The target is ubiquitin thioesterase OTU from Pseudogymnoascus.

Target sequence: MAEDTPELPLPDRGATLVMRVMPDDNSCLFRAFAAAVLPGDDLSMLELRSLVASQIQEEPDVYTKVVLDNRTPDDYCRWIQTEDAWGGAIELAILSKHFKIEVCSIDVQTLRIDRFNEGSPIRCILVYSGIHYDTIVQSPSDPPHTIADNPPELDKRVWDSYDDDILIKAQQLCKVLQGKHYFTNVGEMAIRCTSCGWVGYGEAMAAGHAQETGHYDMVEQKS

Starting minibinder sequence: MPLFGKKPSDFDSEEEILAHFVEHVRARLEANKGLFPGRSEEQLIADLFRLYFIFVRAFREERAR

Backbone model:
């Protein structure tokens, strides 16, 4: 599955656009970010987690209990520094600001691009599949650029933020991943509201129901 | 992806996951309005439901082993 990732030719760049797959563990967000921003460095996943914790502690008025999943900054900082903690949007916002890079996260299901730290002069591109993060890179290649055979040490991992074409190409690669179902699909899941018995399908209809009724207690409706 | 600071192995049942989601979702929605000011409230709610539904399926897969 991950072994058969698409390779998008970029002949105008002498390269192939590819996704570097991260180990499927609790640190995948941190690994994907490090693969883009810190290639070849020995900065550990724990050091990245510690850096996030230190940034939260420096701005307690920004990183309040509400923002931090109903945890105090101290509790959140202890939690995020464990190897069991999964990272999310808060961590990308902090890391992108600290390393002065725009992080573009492309959602495989919707093809929506979430930009963190917009306005930075350089960008990197991550792939978000709903449960996993991977990194998009530009690998130098020979014509016809259909195969990325060069080692990852030769990858281009960051681009100028004005390079809109690379985002379009990355989105095209993610469209191929979408067709291969490289995401957890819940958009056709039959759901039931336990408060009132309303039945619908997927997160979009659930959102509409919650807006209309204030009911958030949704469960999957079996056959 | 954590569901409001927890992973699937932190729960014993889908009922616990639902209770956790219902307890925290509104606060997370307000926080996400700050993080994603260009998204509509309906989009933000849909994103939270997507996370929750994916999380429930991950929980089931873990328990099926």
């Amino acid at each position: 599955m991950a072994e058969d990732t698409p390779e998008l030719p970029l002949p105008d760049r002498g390269a192939t656009l590819v996704m570097r797959v991260m180990p499927d563990d609790n640190s995948c967000l941190f690994r994907a970010f490090a693969a883009a921003v810190l290639p070849g460095d020995d900065l550990s996943m724990l050091e990245l987690r510690s850096l996030v914790a230190s940034q939260i502690q420096e701005e307690p008025d920004v990183y309040t209990k509400v923002v931090l999943d109903n945890r105090t900054p101290d509790d959140y900082c202890r939690w995020i520094q464990t190897e069991d903690a999964w990272g999310g949007a808060i961590e990308l916002a902090i890391l992108s600001k600290h390393f002065k890079i725009e992080v573009c996260s492309i959602d495989v299901q919707t093809l929506r691009i979430d930009r963190f730290n917009e306005g930075s002069p350089i960008r990197c591109i991550l792939v978000y599949s709903g449960i996993h993060y991977d990194t998009i890179v530009q690998s130098p290649s020979d014509p016809p650029h259909t195969i990325a055979d060069n080692p990852p040490e030769l990858d281009k991992r960051v681009w100028d933020s004005y390079d809109d074409d690379i985002l379009i190409k990355a989105q095209q690669l993610c469209k191929v991943l979408q067709g291969k179902h490289y995401f957890t699909n819940v958009g056709e899941m039959a759901i039931r509201c336990t408060s009132c018995g309303w039945v619908g399908y997927g997160e979009a209809m659930a959102a509409g129901h919650a807006q209309e009724t204030g009911h958030y207690d949704m469960v999957e409706q079996k056959s | 992806m954590p569901l409001f600071g927890k992973k699937p192995s932190d729960f014993d049942s889908e009922e616990e996951i639902l209770a956790h989601f219902v307890e925290h979702v509104r606060a997370r929605l307000e926080a996400n309005k700050g993080l994603f000011p260009g998204r509509s409230e309906e989009q933000l709610i849909a994103d939270l439901f997507r996370l929750y539904f994916i999380f429930v399926r991950a929980f089931r897969e873990e328990r099926a082993r």

All structures and effects on binding are computed with a model rather than measured.

The first mutant carries R50→Y in helix 2 of the binder. In the starting design, which serves as the initial parent, R50 forms a salt bridge with target D107, hydrogen-bonds to Q109 and lies against V186 and E203. The mutation weakens predicted affinity and is not kept. Y50 rests on target G130, V186 and E203 but makes neither polar interaction, suggesting that aromatic packing cannot replace the charge pair and hydrogen bond.

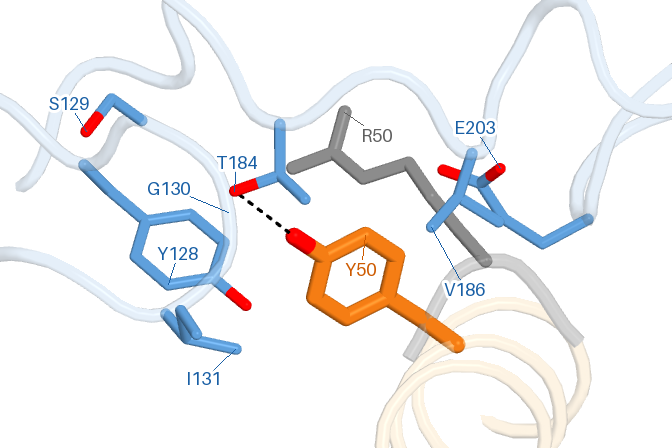
R50→Y, with the old side chain in gray, the new one in orange and target residues, including G130, V186 and E203, in blue. The close-ups each come from a single predicted structure, whose polar contacts are dashed; some don't hold up in repeat predictions, and the text doesn't count them.

Y52→G removes a helix 2 side chain that hydrogen-bonds to the backbone of target M218. Predicted binding trails that of the parent by a wide margin. G52 has no stable contact, the binder shifts, and its L18, R26 and F53 lose contacts with target D217, G214 and M218, respectively. The tyrosine may position both helices, and glycine may also destabilize helix 2.

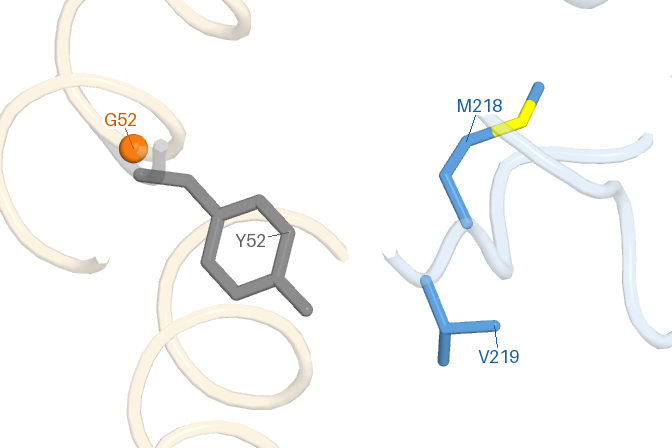
Y52→G beside target M218 and V219.

E42→R reverses the charge of a helix 2 residue that rests against target Q211. Modeling suggests that the binder gains affinity, and this mutant becomes the parent. R42 hydrogen-bonds to target Q211 and also reaches A207 and G208. Arginine probably suits this target helix because its long chain covers small residues while its tip donates a hydrogen bond.

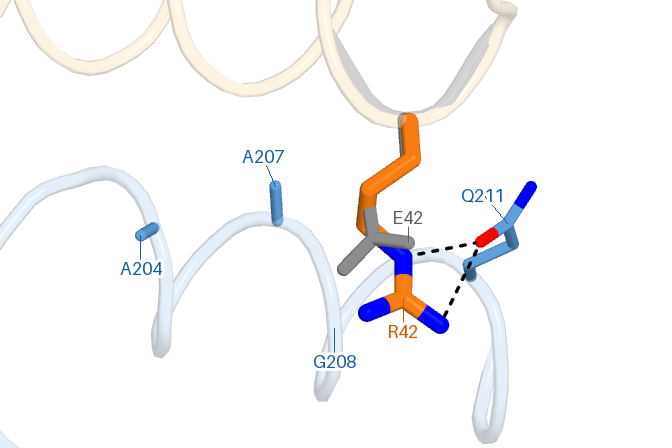
E42→R with target A207, G208 and Q211.

P2→A + F49→G + F53→D alters the N-terminal loop and helix 2. Binder P2 touches target W86 and G87, F49 spans a patch including A206, A207 and Y216, and F53 sits among V186, M189, I191 and M218. The combination is expected to leave the binder holding far less tightly. No reliable pose emerges. Losing two aromatic rings and bringing a charge to a hydrophobic surface is a likely cause, although the individual effects are not separated.

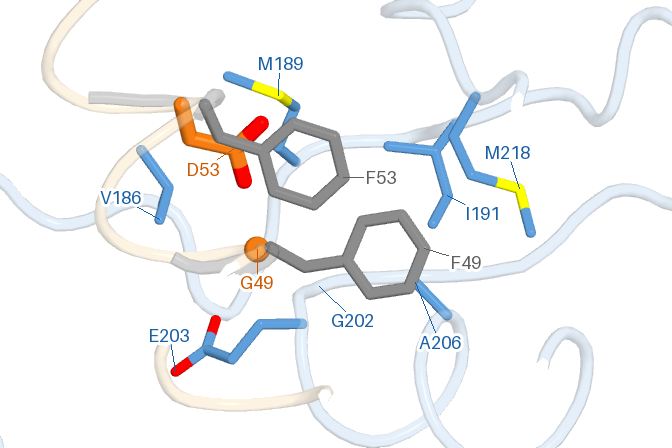
F49→G and F53→D laid onto the parent's pose, with target V186, M189, I191, A206 and M218.

R39→A shortens a binder loop residue that forms a salt bridge with target D114 but also lies against the positive R112. Predicted affinity stays about as it is, and the parent is retained. A39 makes no lasting contact, while binder P2 picks up target W79. Removing an attraction and a repulsion together may have little net effect.

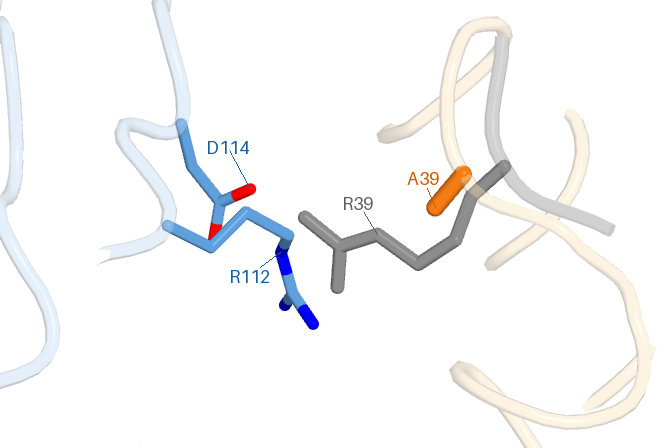
R39→A near target R112 and D114.

F53→L replaces the ring that contacts target V186, M189, I191, E203, A206 and M218. Computed binding falls far short of the parent's. The mutant cannot be placed with confidence, so its contacts are unknown. Since leucine is also hydrophobic, the site appears to depend on the size or shape of phenylalanine.

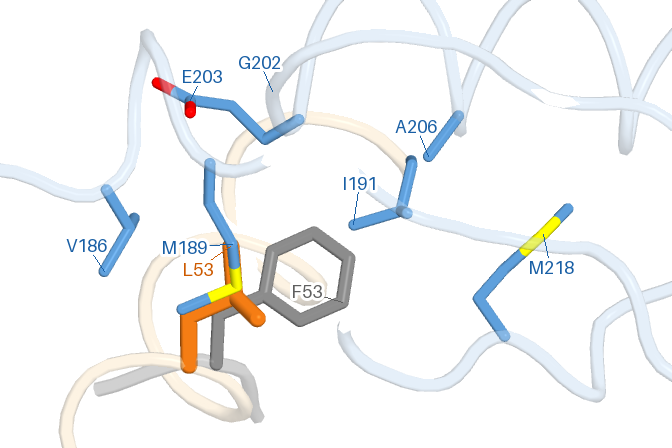
F53→L laid onto the parent's pose, among target V186, M189, I191 and M218.

A31→V enlarges a helix 1 residue that only grazes target V66 and V67. In the model, the binder gains affinity, and the mutation is carried forward alongside E42→R. V31 settles against both target valines, its extra methyl groups presumably filling a small hydrophobic gap.

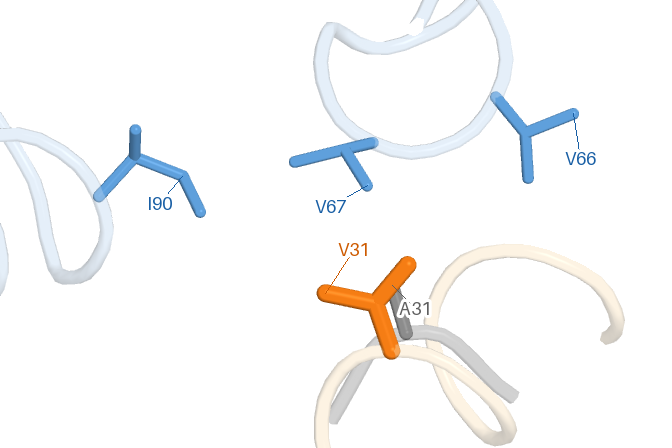
A31→V facing target V66, V67 and I90.

V31→L lengthens the side chain now touching target V66 and V67. This is predicted to loosen binding, so valine stays. L31 keeps target V67 but loses V66. Elsewhere, binder G5 gains a backbone hydrogen bond to target D69, binder D47 approaches the like-charged target D114, and binder R42 loses its packing against target Q211. Leucine may fit poorly enough to nudge other parts of the interface.

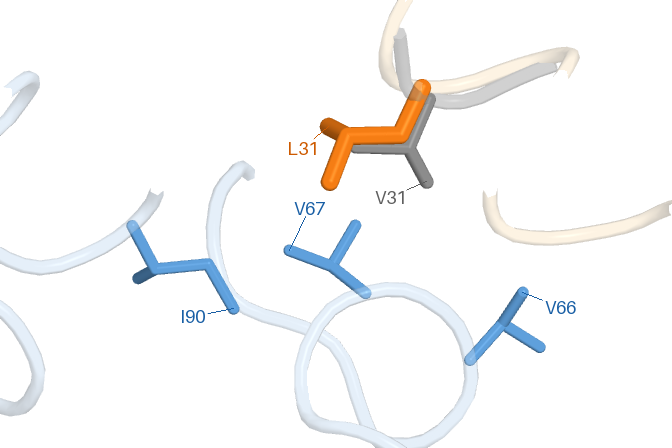
V31→L with target V66, V67 and I90.

V31→M offers the same pair of target valines a flexible, unbranched chain. The mutation lowers predicted affinity and is dropped. M31 contacts target V67 and I90 but not V66, and binder G5 again bonds to target D69. Both longer residues give up V66, suggesting that compact valine matches this patch better.

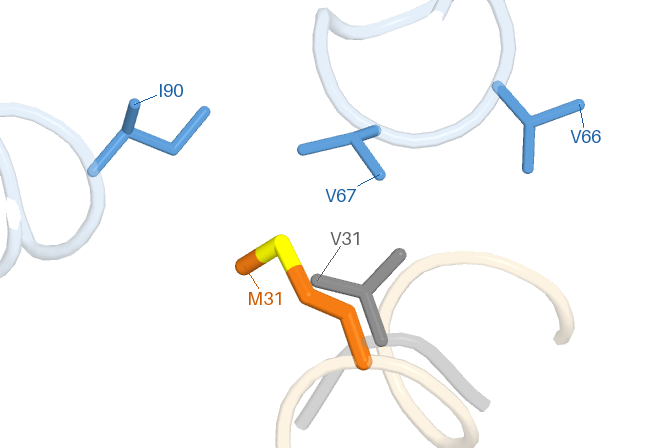
V31→M beside target V66, V67 and I90.

F4→R + R50→H + F53→N changes a loop residue lying on target D69, the salt-bridge partner of target D107, and the ring seated near target M189 and I191. Modeled binding lags far behind that of the parent. There is no dependable pose to inspect. The result agrees with the single mutants at binder positions 50 and 53, but the share of each mutation is unknown.

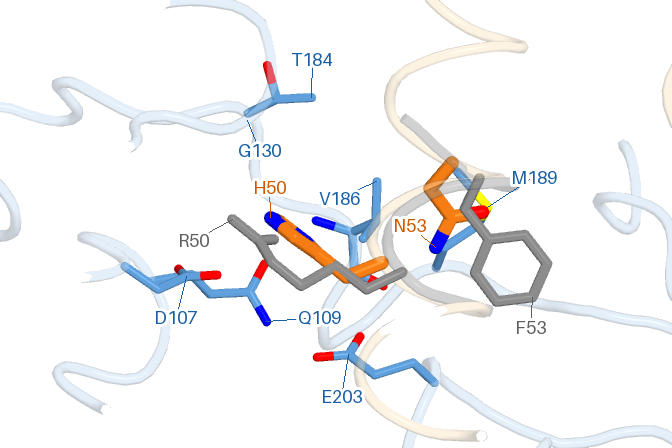
R50→H and F53→N laid onto the parent's pose, with target D107, Q109, V186 and M189.

K7→Y puts an aromatic ring in the N-terminal loop, where lysine lies along target D84 and W86. Modeling suggests a large loss of affinity, and the parent stands. The binder's placement becomes uncertain, so contacts offer no explanation. Possibly the rigid ring cannot fit where a flexible lysine does.

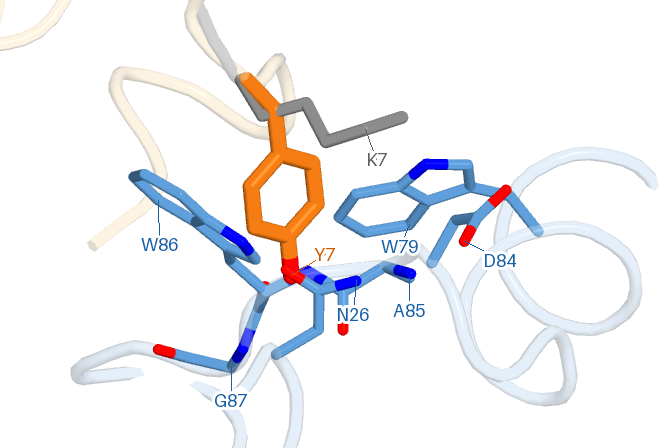
K7→Y laid onto the parent's pose, near target W79, D84 and W86.

H24→N changes a helix 1 residue that just brushes target D69 and N70. The binder is expected to hold about as tightly, and the mutation is not adopted. N24 has no persistent contact, and binder G5 gains a backbone hydrogen bond to target D69. The histidine seems to contribute little at this edge.

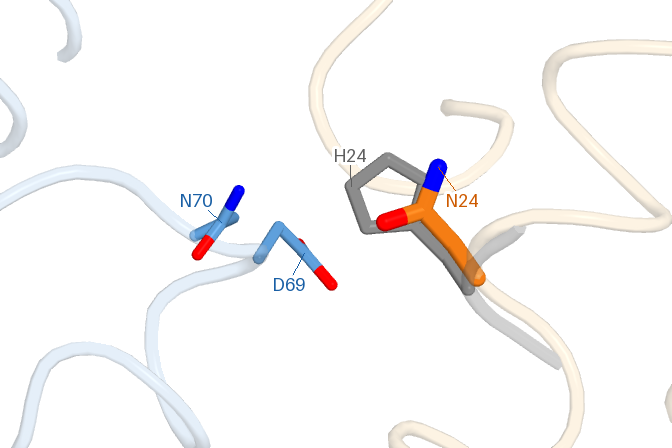
H24→N next to target D69 and N70.

K7→S + Q43→E + F49→L combines a loop mutation with two in helix 2. Binder K7 touches target D84 and W86, Q43 touches R112, and F49 covers E203, A206, A207, A210, Y216 and M218. The combination improves predicted affinity and becomes the parent. S7 hydrogen-bonds to the backbone of target D84 and W86, E43 has no steady partner, and L49 keeps only target A206 and A207. Binder P2 and D10 now engage target W79, and binder F21 meets target Y216, while binder V31 and F36 lose contacts. A small hydroxyl side chain may let the loop sit closer than lysine or tyrosine allows, but none of the three mutations is tested alone.

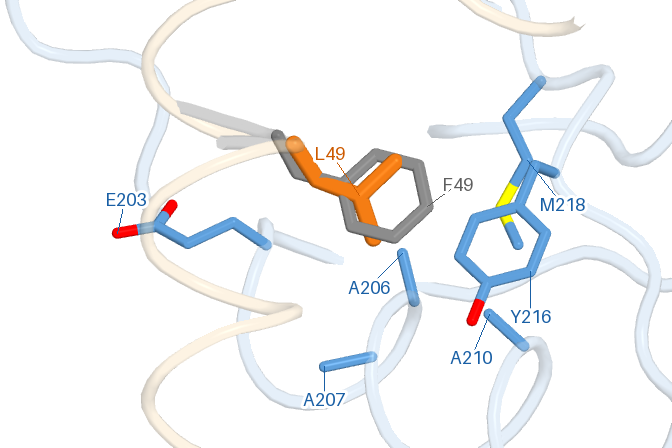
F49→L with target A206, A207, Y216 and M218.

In P2→S + R39→A + R42→E, the original proline contacts target W79 and W86 through G88, R39 contacts target R112 and D114, and R42 rests on target A207 and G208. Predicted binding resembles that of the parent, which is retained. S2 touches target W79 and hydrogen-bonds to the W86 backbone, A39 touches target R112, and E42 keeps the packing of R42. Among other changes, binder V31 regains target V66 and binder S7 loses its bond to target D84. Gains and losses may cancel. R42 also no longer bonds to target Q211 in this parent, which could make its reversal less costly.

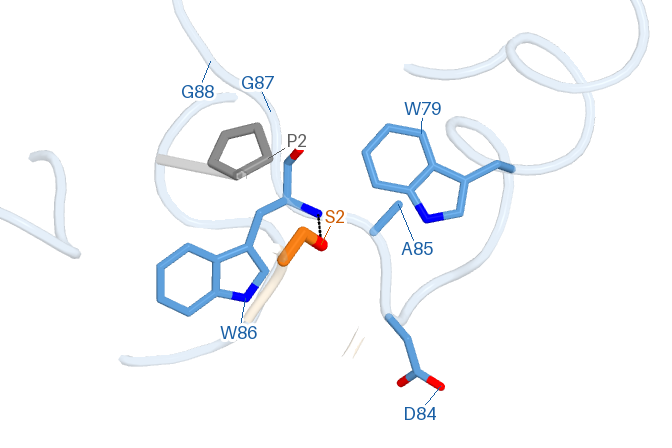
P2→S near target W79, W86, G87 and G88.

F53→I puts a β-branched side chain in place of the ring, which now contacts target V186, M189, I191, M218 and V219. The modeled binder loses affinity, so phenylalanine stays. I53 retains the first three contacts but misses M218 and V219. Binder L49 picks up target M218, whereas binder V22 and F55 lose target Y216 and W86, respectively. As with leucine, a smaller aliphatic group seems unable to fill the site.

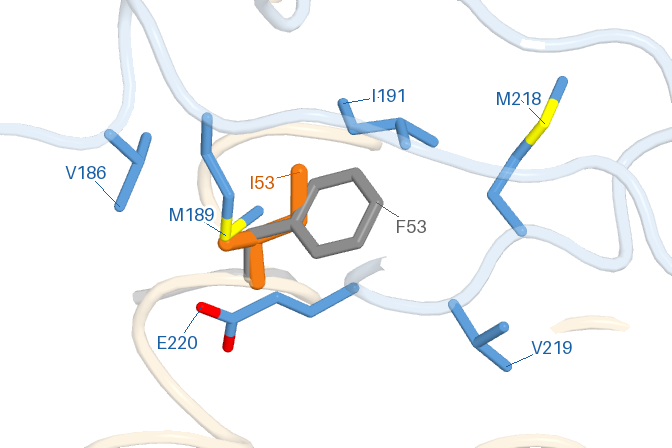
F53→I among target V186, M189, I191, M218 and V219.

M1→S + F21→L + A46→I spans the N-terminal loop and both helices. Binder M1 touches target G88 and Y128, F21 touches Y216, and A46 touches E203. The set is predicted to leave binding less tight and is not kept. S1 hydrogen-bonds to target D69 and E91, L21 scarcely reaches target Y216, and I46 lies on target A204 and A207. The loop rearranges, with binder S7 and S9 finding new hydrogen bonds while binder P2 leaves target W79 and G88. The new polar contacts apparently fail to offset the lost packing, though no single mutation can be blamed.

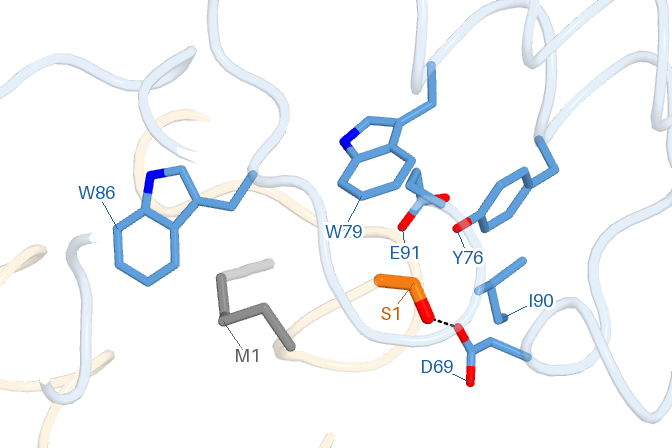
M1→S with the parent laid onto the mutant's pose, near target D69, Y76, W79 and E91.

F55→M replaces a helix 2 ring that leans on target W86. The mutation sharply weakens predicted affinity. M55 has no stable target contact, and the binder adopts a different pose. The aromatic contact may help set the binder's orientation.

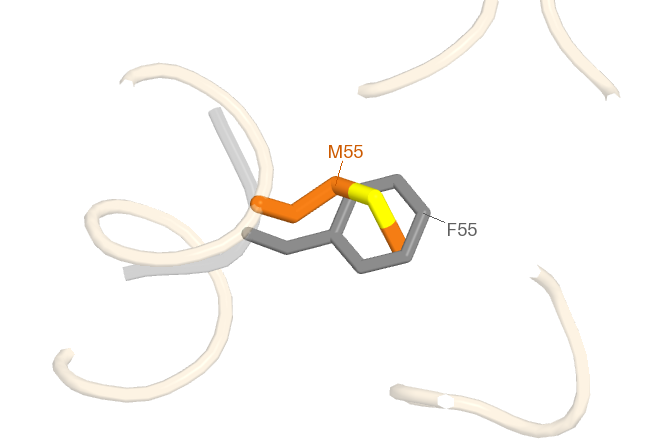
F55→M with the parent laid onto the mutant's pose.

The best design carries K7→S + A31→V + E42→R + Q43→E + F49→L and is predicted to bind far better than the starting design.

Final sequence: MPLFGKSPSDFDSEEEILAHFVEHVRARLEVNKGLFPGRSERELIADLLRLYFIFVRAFREERAR

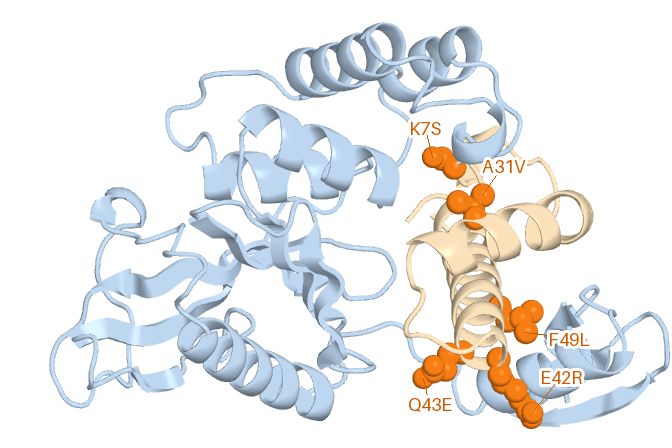
The final complex, with the target in pale blue, the binder in pale orange and side chains that differ from the start as orange spheres.

The predictions favor a binder anchored through helix 2. They call for F53 on the hydrophobic surface around target V186, M189, I191 and M218, Y52 bonded to the target M218 backbone, F55 against target W86, and R50 paired with target D107 and Q109. Valine is the best residue tried at binder position 31, and arginine is favored at 42 when tested alone, although the final pose lacks the contacts of V31 and the hydrogen bond of R42. In the N-terminal loop, a small hydrogen-bonding serine at position 7 is favored in combination with E43 and L49, while positions 24 and 39 elsewhere in the binder tolerate the smaller residues tried. The predictions argue against aliphatic or polar replacements at 53, loss of the rings at 52 or 55, tyrosine at 7 or 50, and longer side chains at 31.